# Residue replacements in a minibinder against HigB

The target is the mRNA interferase HigB from Morganellaceae.

Target sequence: MHVISKDPFEKAARDFPNDADAIIAMYKQLKEKDFENPAELRNQFPSLDNFKYRNKWWVIDIGGQNLRMIAYIHFVNKRLYVKHIATHAEYDKLTKQYRETKE

Starting binder: QSLEEIIEDFKEPMKLDLEVMDGLIKRLEEAESPEEAREALEDIQELKELMQQLFKEELEAIEKKIEEELQ

The two are predicted to dock like this:
Amino acid sequence: MHVISKDPFEKAARDFPNDADAIIAMYKQLKEKDFENPAELRNQFPSLDNFKYRNKWWVIDIGGQNLRMIAYIHFVNKRLYVKHIATHAEYDKLTKQYRETKE
Amino acid sequence: QSLEEIIEDFKEPMKLDLEVMDGLIKRLEEAESPEEAREALEDIQELKELMQQLFKEELEAIEKKIEEELQ
């Protein structure tokens, strides 16, 4: 898929050195092939779930649940936009913010 | 798919592309070497091409939907 952009993955790898290999591996796996639909993406990333408060937003765990990626995914155009790479604590705060500003 | 949904499928990616472009331009401005600047410029060029593709694909979808509704 077009992963837009690499910069959030590189920043997260610097901020979370213990998870760096898992972060970079996810970037490479997302970039190396196209996924036609959520089911195909879930085959590669079993933790894939909807992000409740935004349409076409998805969540995937990184590093066995240490981090979560929140992304906007348009499967038809093969575009994945990285919104956040967050710890569980940051994810909980973000979820509350998006719930309160639901669009 | 309604016309409103097609328009949202154009608006949201376009907004996201501009946010990412702003970040890449900042990376170009903050580059400490010609190599860092070149890498930022290459990423900007790649995003530019993806933005052009987005415009083409989504404007064609909007035009097709309008034509369907005029029949």

All structures and outcomes here come from comparing computed models of the complex, and none is measured.

## E58N

The first variant replaces Glu58, in the binder's second helix, with asparagine. In the starting design, which serves as the baseline, this glutamate hydrogen-bonds to Asn77 in a target loop.

Predicted binding is essentially unchanged, so Glu58 stays. The shorter Asn58 only grazes Asn77, which suggests that the hydrogen bond contributes little.

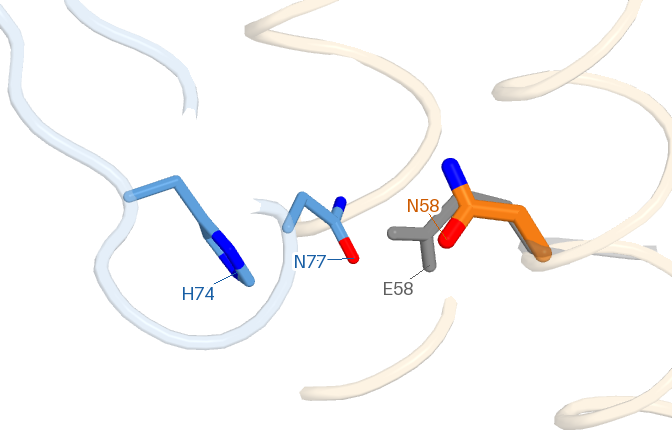
E58N near target His74 and Asn77, with the old side chain gray, the new one orange and target residues blue. Throughout, dashed lines are the polar contacts of just the one model drawn; the text follows the consensus of the predictions, so the two can differ.

## L16I

Leu16, in the binder's first helix, rests against the target's strand residues Tyr72, Tyr81 and Lys83. Here it becomes its isomer, isoleucine.

The result is a large predicted loss, and the baseline stands. The binder can no longer be placed reliably on the target, so there are no new contacts to interpret. Isoleucine branches nearer the backbone, which may suit this surface or the helix poorly.

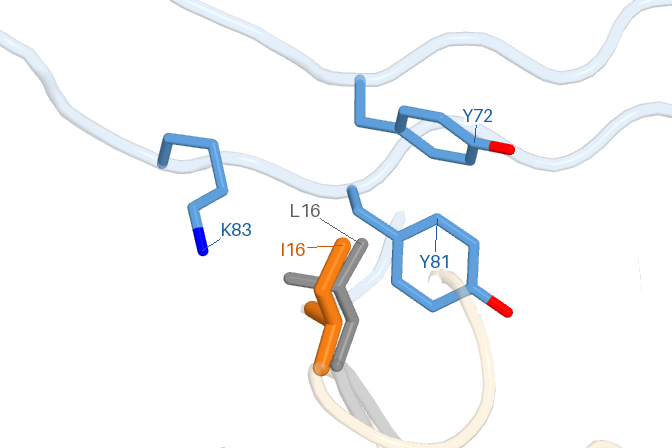
L16I beside target Tyr72, Tyr81 and Lys83.

## L50H

Histidine replaces Leu50 of the binder's second helix. The leucine lies against target His2 and Ile4 and has a backbone hydrogen bond with target Arg79.

The modelled interface deteriorates sharply, and Leu50 is kept. His50 preserves these contacts and adds a hydrogen bond to His2, so its contacts alone do not explain the loss. Possibly, burying a polar ring beside nonpolar Ile4 costs more than the new bond repays.

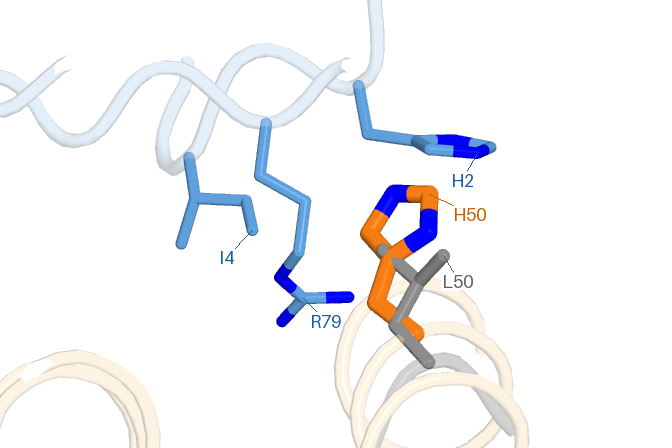
L50H with target His2, Ile4 and Arg79.

## D9L

Binder Asp9, in the first helix, forms a salt bridge with target Lys56 and touches target His74. This variant puts leucine there.

It underperforms in silico and is dropped. Leu9 still meets His74, now with a backbone hydrogen bond, but cannot pair with Lys56. Binder Leu16 and Glu19 also lose their contacts with target Lys83. Removing the negative charge probably loosens an anchor, with effects further along the helix.

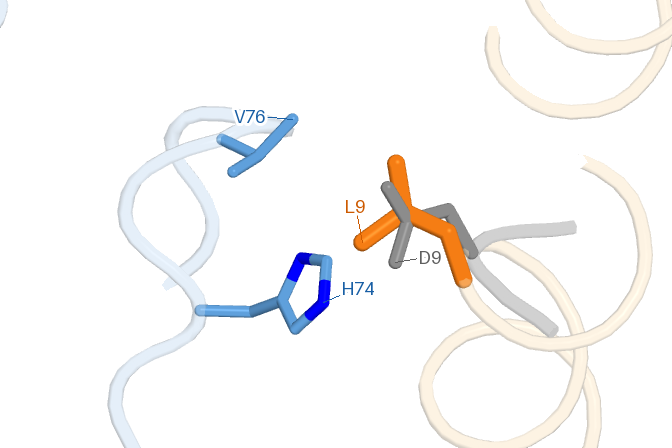
D9L near target His74 and Val76, with the old binder laid onto the new pose.

## D17H

Asp17 of the binder's first helix makes a salt bridge with target Arg79, and both touches and hydrogen-bonds to target Tyr81. The replacement is histidine.

Predicted binding is reduced, so Asp17 remains. His17 keeps both interactions with Tyr81 but gives up the salt bridge. Binder Glu57 pairs with Arg79 instead, apparently without making up for the missing charge at position 17.

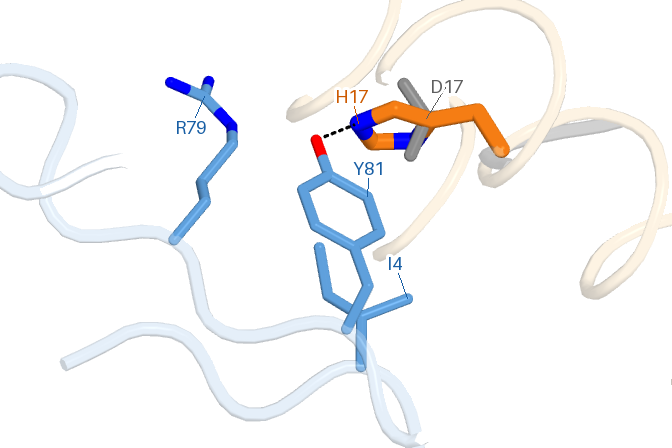
D17H among target Ile4, Arg79 and Tyr81.

## L16M

Methionine now takes the place of binder Leu16, which contacts target Tyr72, Tyr81 and Lys83.

The modelled interface improves, and this variant becomes the baseline. Met16 touches the same residues, so the gain likely reflects a better fit. Its unbranched, flexible, nonpolar side chain may settle against the tyrosine rings more easily than leucine or isoleucine can.

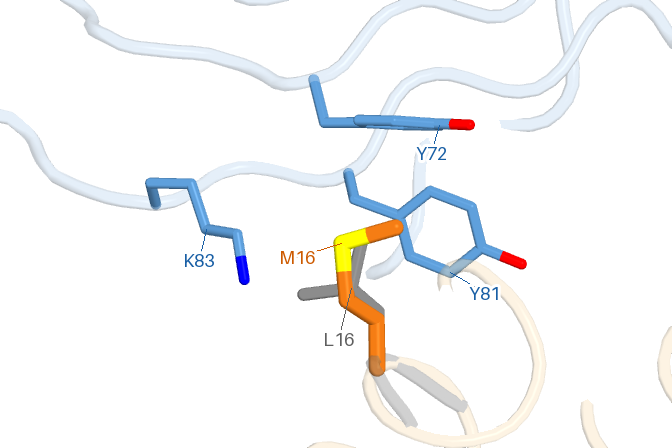
L16M beside target Tyr72, Tyr81 and Lys83.

## D9H

With Met16 in place, binder Asp9 changes to histidine. The aspartate pairs with target Lys56 and leans on target His74.

This replacement is predicted to diminish binding greatly and is discarded. His9 contacts target His74 and Val76, but the salt bridge is gone. Leucine loses the same bridge, which points to negative charge as the useful feature here.

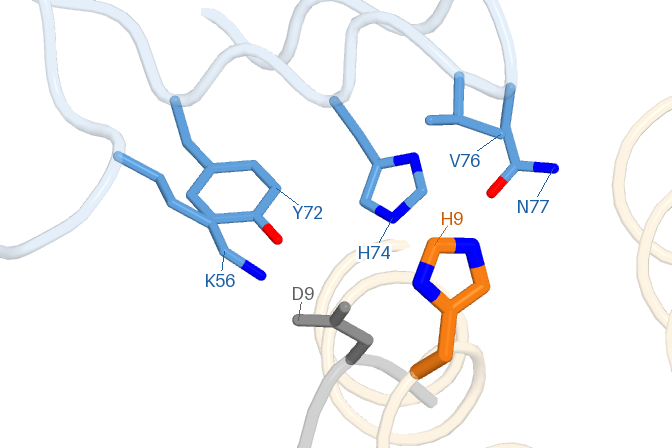
D9H with target Lys56, Tyr72, His74, Val76 and Asn77.

## K11R

Lys11, in the binder's first helix, has no persistent contact with the target. It becomes arginine.

The variant performs about as well as the baseline in silico and is not carried forward. Arg11 finds no lasting partner either, as might be expected when one positive residue replaces another outside the interface.

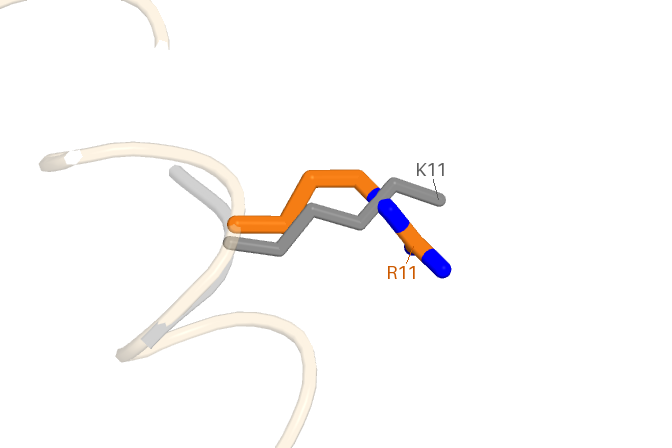
K11R, with no target residue close enough to be drawn.

## D17S

Serine replaces binder Asp17, the partner of target Arg79 and Tyr81.

A predicted loss follows, leaving the baseline as it is. Ser17 hydrogen-bonds to Tyr81 but loses the packing against it and the salt bridge to Arg79, which again pairs with binder Glu57. As with histidine, the hydrogen bond seems insufficient without the charge.

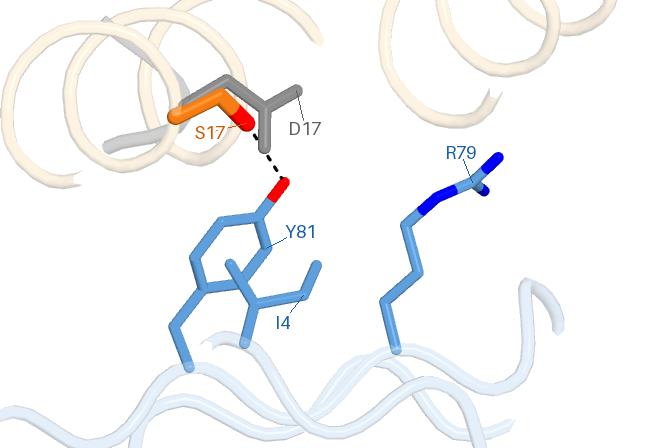
D17S among target Ile4, Arg79 and Tyr81.

## P13M

Pro13 sits within the binder's first helix, against target Tyr72 and Tyr81. This variant makes it methionine.

The replacement is predicted to boost binding greatly, and it joins Met16 in the baseline. Met13 keeps both tyrosine contacts and also reaches target His74 and Arg79. Elsewhere, binder Asp9 adds packing against target Lys56, and binder Glu57 hydrogen-bonds to target Asn77. The longer side chain probably covers the strand surface more fully. Removing proline, which cannot donate a backbone hydrogen bond, may also steady the helix.

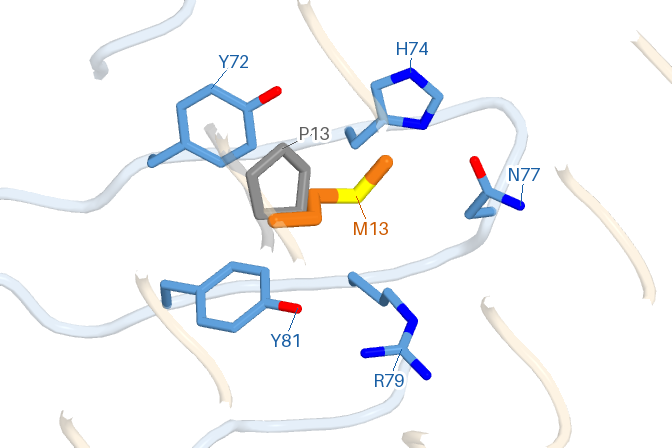
P13M with target Tyr72, His74, Asn77, Arg79 and Tyr81.

## E30N

Asparagine replaces Glu30, which lies late in the binder's first helix and has no stable target contact.

Predicted binding barely moves, and Glu30 stays. Asn30 does not engage the target either, so the charge here seems to matter little to the interface.

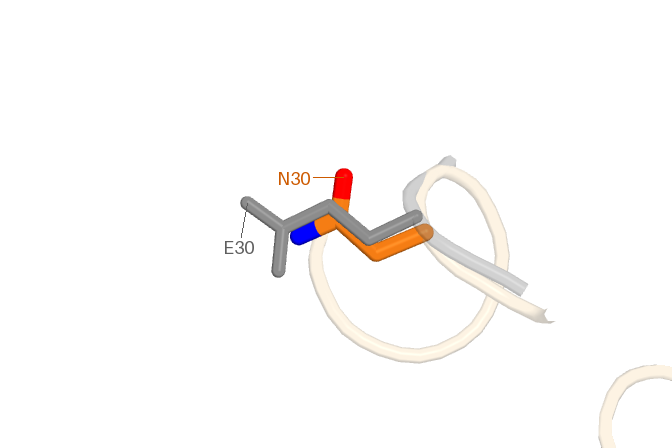
E30N, with no target residue near enough to be shown.

## M16K

Binder Met16, nestled against target Tyr72, Tyr81 and Lys83, becomes lysine.

The variant underperforms markedly in silico, so Met16 is retained. Lys16 still touches the tyrosines but brings a positive charge close to Lys83. Repulsion and the cost of partly burying that charge likely outweigh a salt bridge gained between binder Glu19 and Lys83. A long, flexible chain alone appears not to be enough.

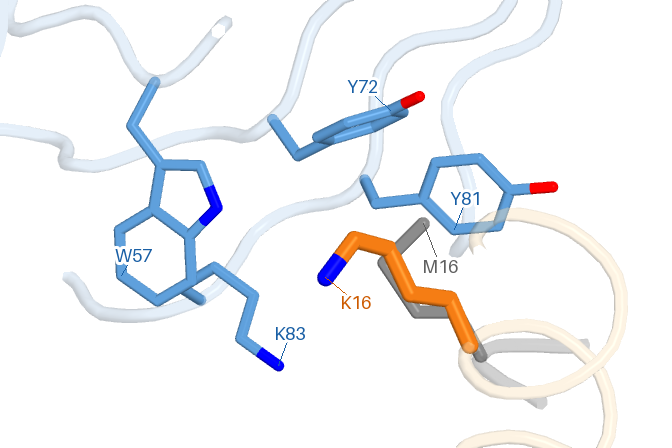
M16K near target Trp57, Tyr72, Tyr81 and Lys83.

## L54K

Leu54 of the binder's second helix rests on target Arg79. Lysine takes its place.

The modelled interface deteriorates, and the baseline holds. Lys54 still lies against Arg79, but that arginine trades its salt bridge with binder Asp17 for one with binder Glu57. The added positive charge may disturb a pairing that the position 17 variants suggest is valuable.

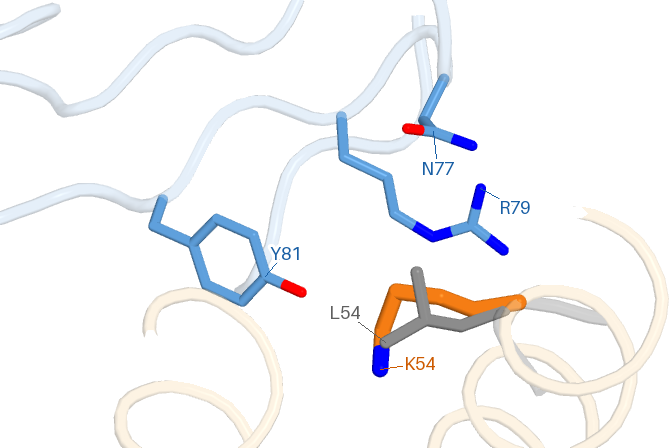
L54K beside target Asn77, Arg79 and Tyr81.

## L54Y

The same binder leucine, in contact with target Arg79, now becomes tyrosine.

Predicted binding is greatly reduced, and Leu54 remains. Tyr54 touches target Asn77 as well as Arg79, but binder Leu50 loses contact with target Ile4, and binder Glu57 loses its hydrogen bond to Asn77. The bulky ring may push the second helix out of position.

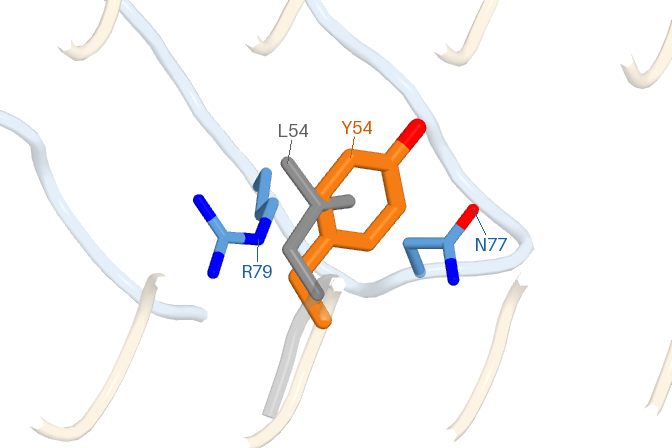
L54Y with target Asn77 and Arg79.

## L24Y

Leu24, in the binder's first helix, only brushes target Asp7. This variant substitutes tyrosine.

There is no clear predicted gain or loss, so Leu24 is kept. Tyr24 rests against Ser5 in a target loop, a contact that is probably too peripheral to add much.

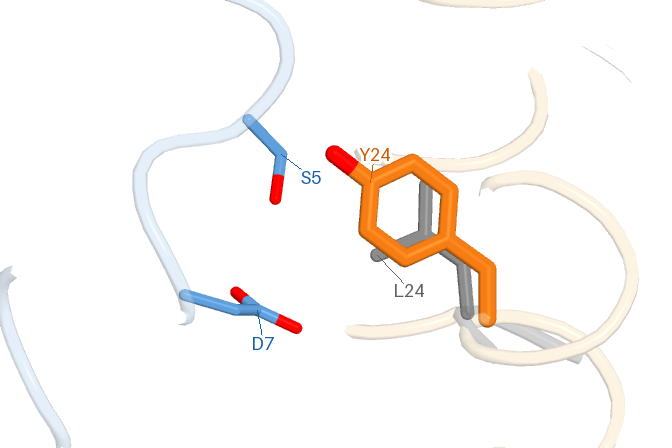
L24Y near target Ser5 and Asp7.

## D17Y

Tyrosine replaces binder Asp17, which pairs with target Arg79 and both contacts and hydrogen-bonds to target Tyr81.

The predicted loss is large, and Asp17 stays. Tyr17 lies against target Ile4 and Tyr81 and hydrogen-bonds to Arg79, while new contacts appear elsewhere, including binder Met16 with target Trp57. These apparently cannot make up for the lost salt bridge and the hydrogen bond to Tyr81.

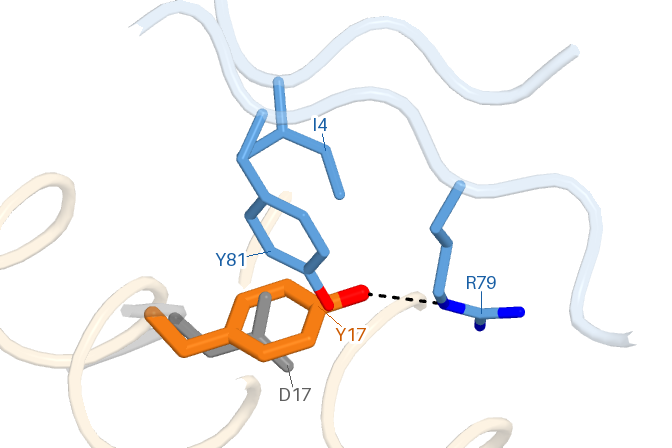
D17Y among target Ile4, Arg79 and Tyr81.

## The resulting design and what HigB favors

The best design carries L16M and P13M. It far outperforms the starting binder in silico, and its interface is predicted with confidence.

Final sequence: QSLEEIIEDFKEMMKMDLEVMDGLIKRLEEAESPEEAREALEDIQELKELMQQLFKEELEAIEKKIEEELQ

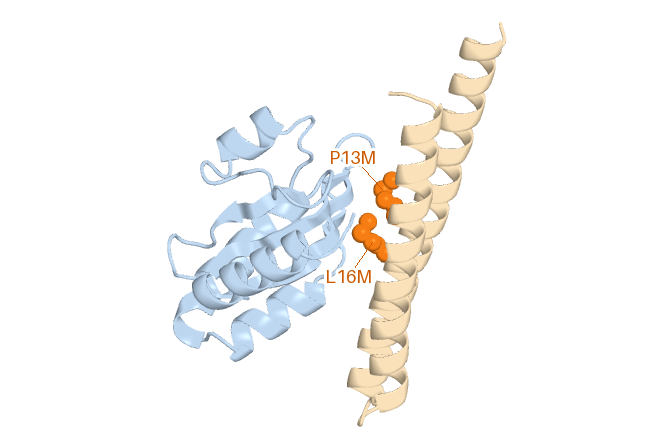
The final complex, with the target pale blue, the binder pale orange and the side chains changed by P13M and L16M as orange spheres.

The predictions favor a binder that covers the target's strand surface around Tyr72 and Tyr81 with flexible, nonpolar side chains. Methionine is the best of the residues tried at binder positions 13 and 16. Proline is less suitable at 13, and branching near the backbone or a positive charge is strongly disfavored at 16.

Around this patch, the predictions favor aspartate at binder positions 9 and 17, paired with target Lys56 and Arg79 respectively. Every replacement tried at either position loses the salt bridge and reduces predicted binding, even when it adds other contacts.

In the binder's second helix, leucine is preferred at position 50, against target His2 and Ile4, and at 54, against target Arg79. The models argue against a polar ring at 50 and against positive charge or aromatic bulk at 54. The replacements tried at binder positions 11, 24, 30 and 58 make little difference. Overall, the predictions favor improving the nonpolar fit over the target's tyrosines while preserving the salt bridges beside them.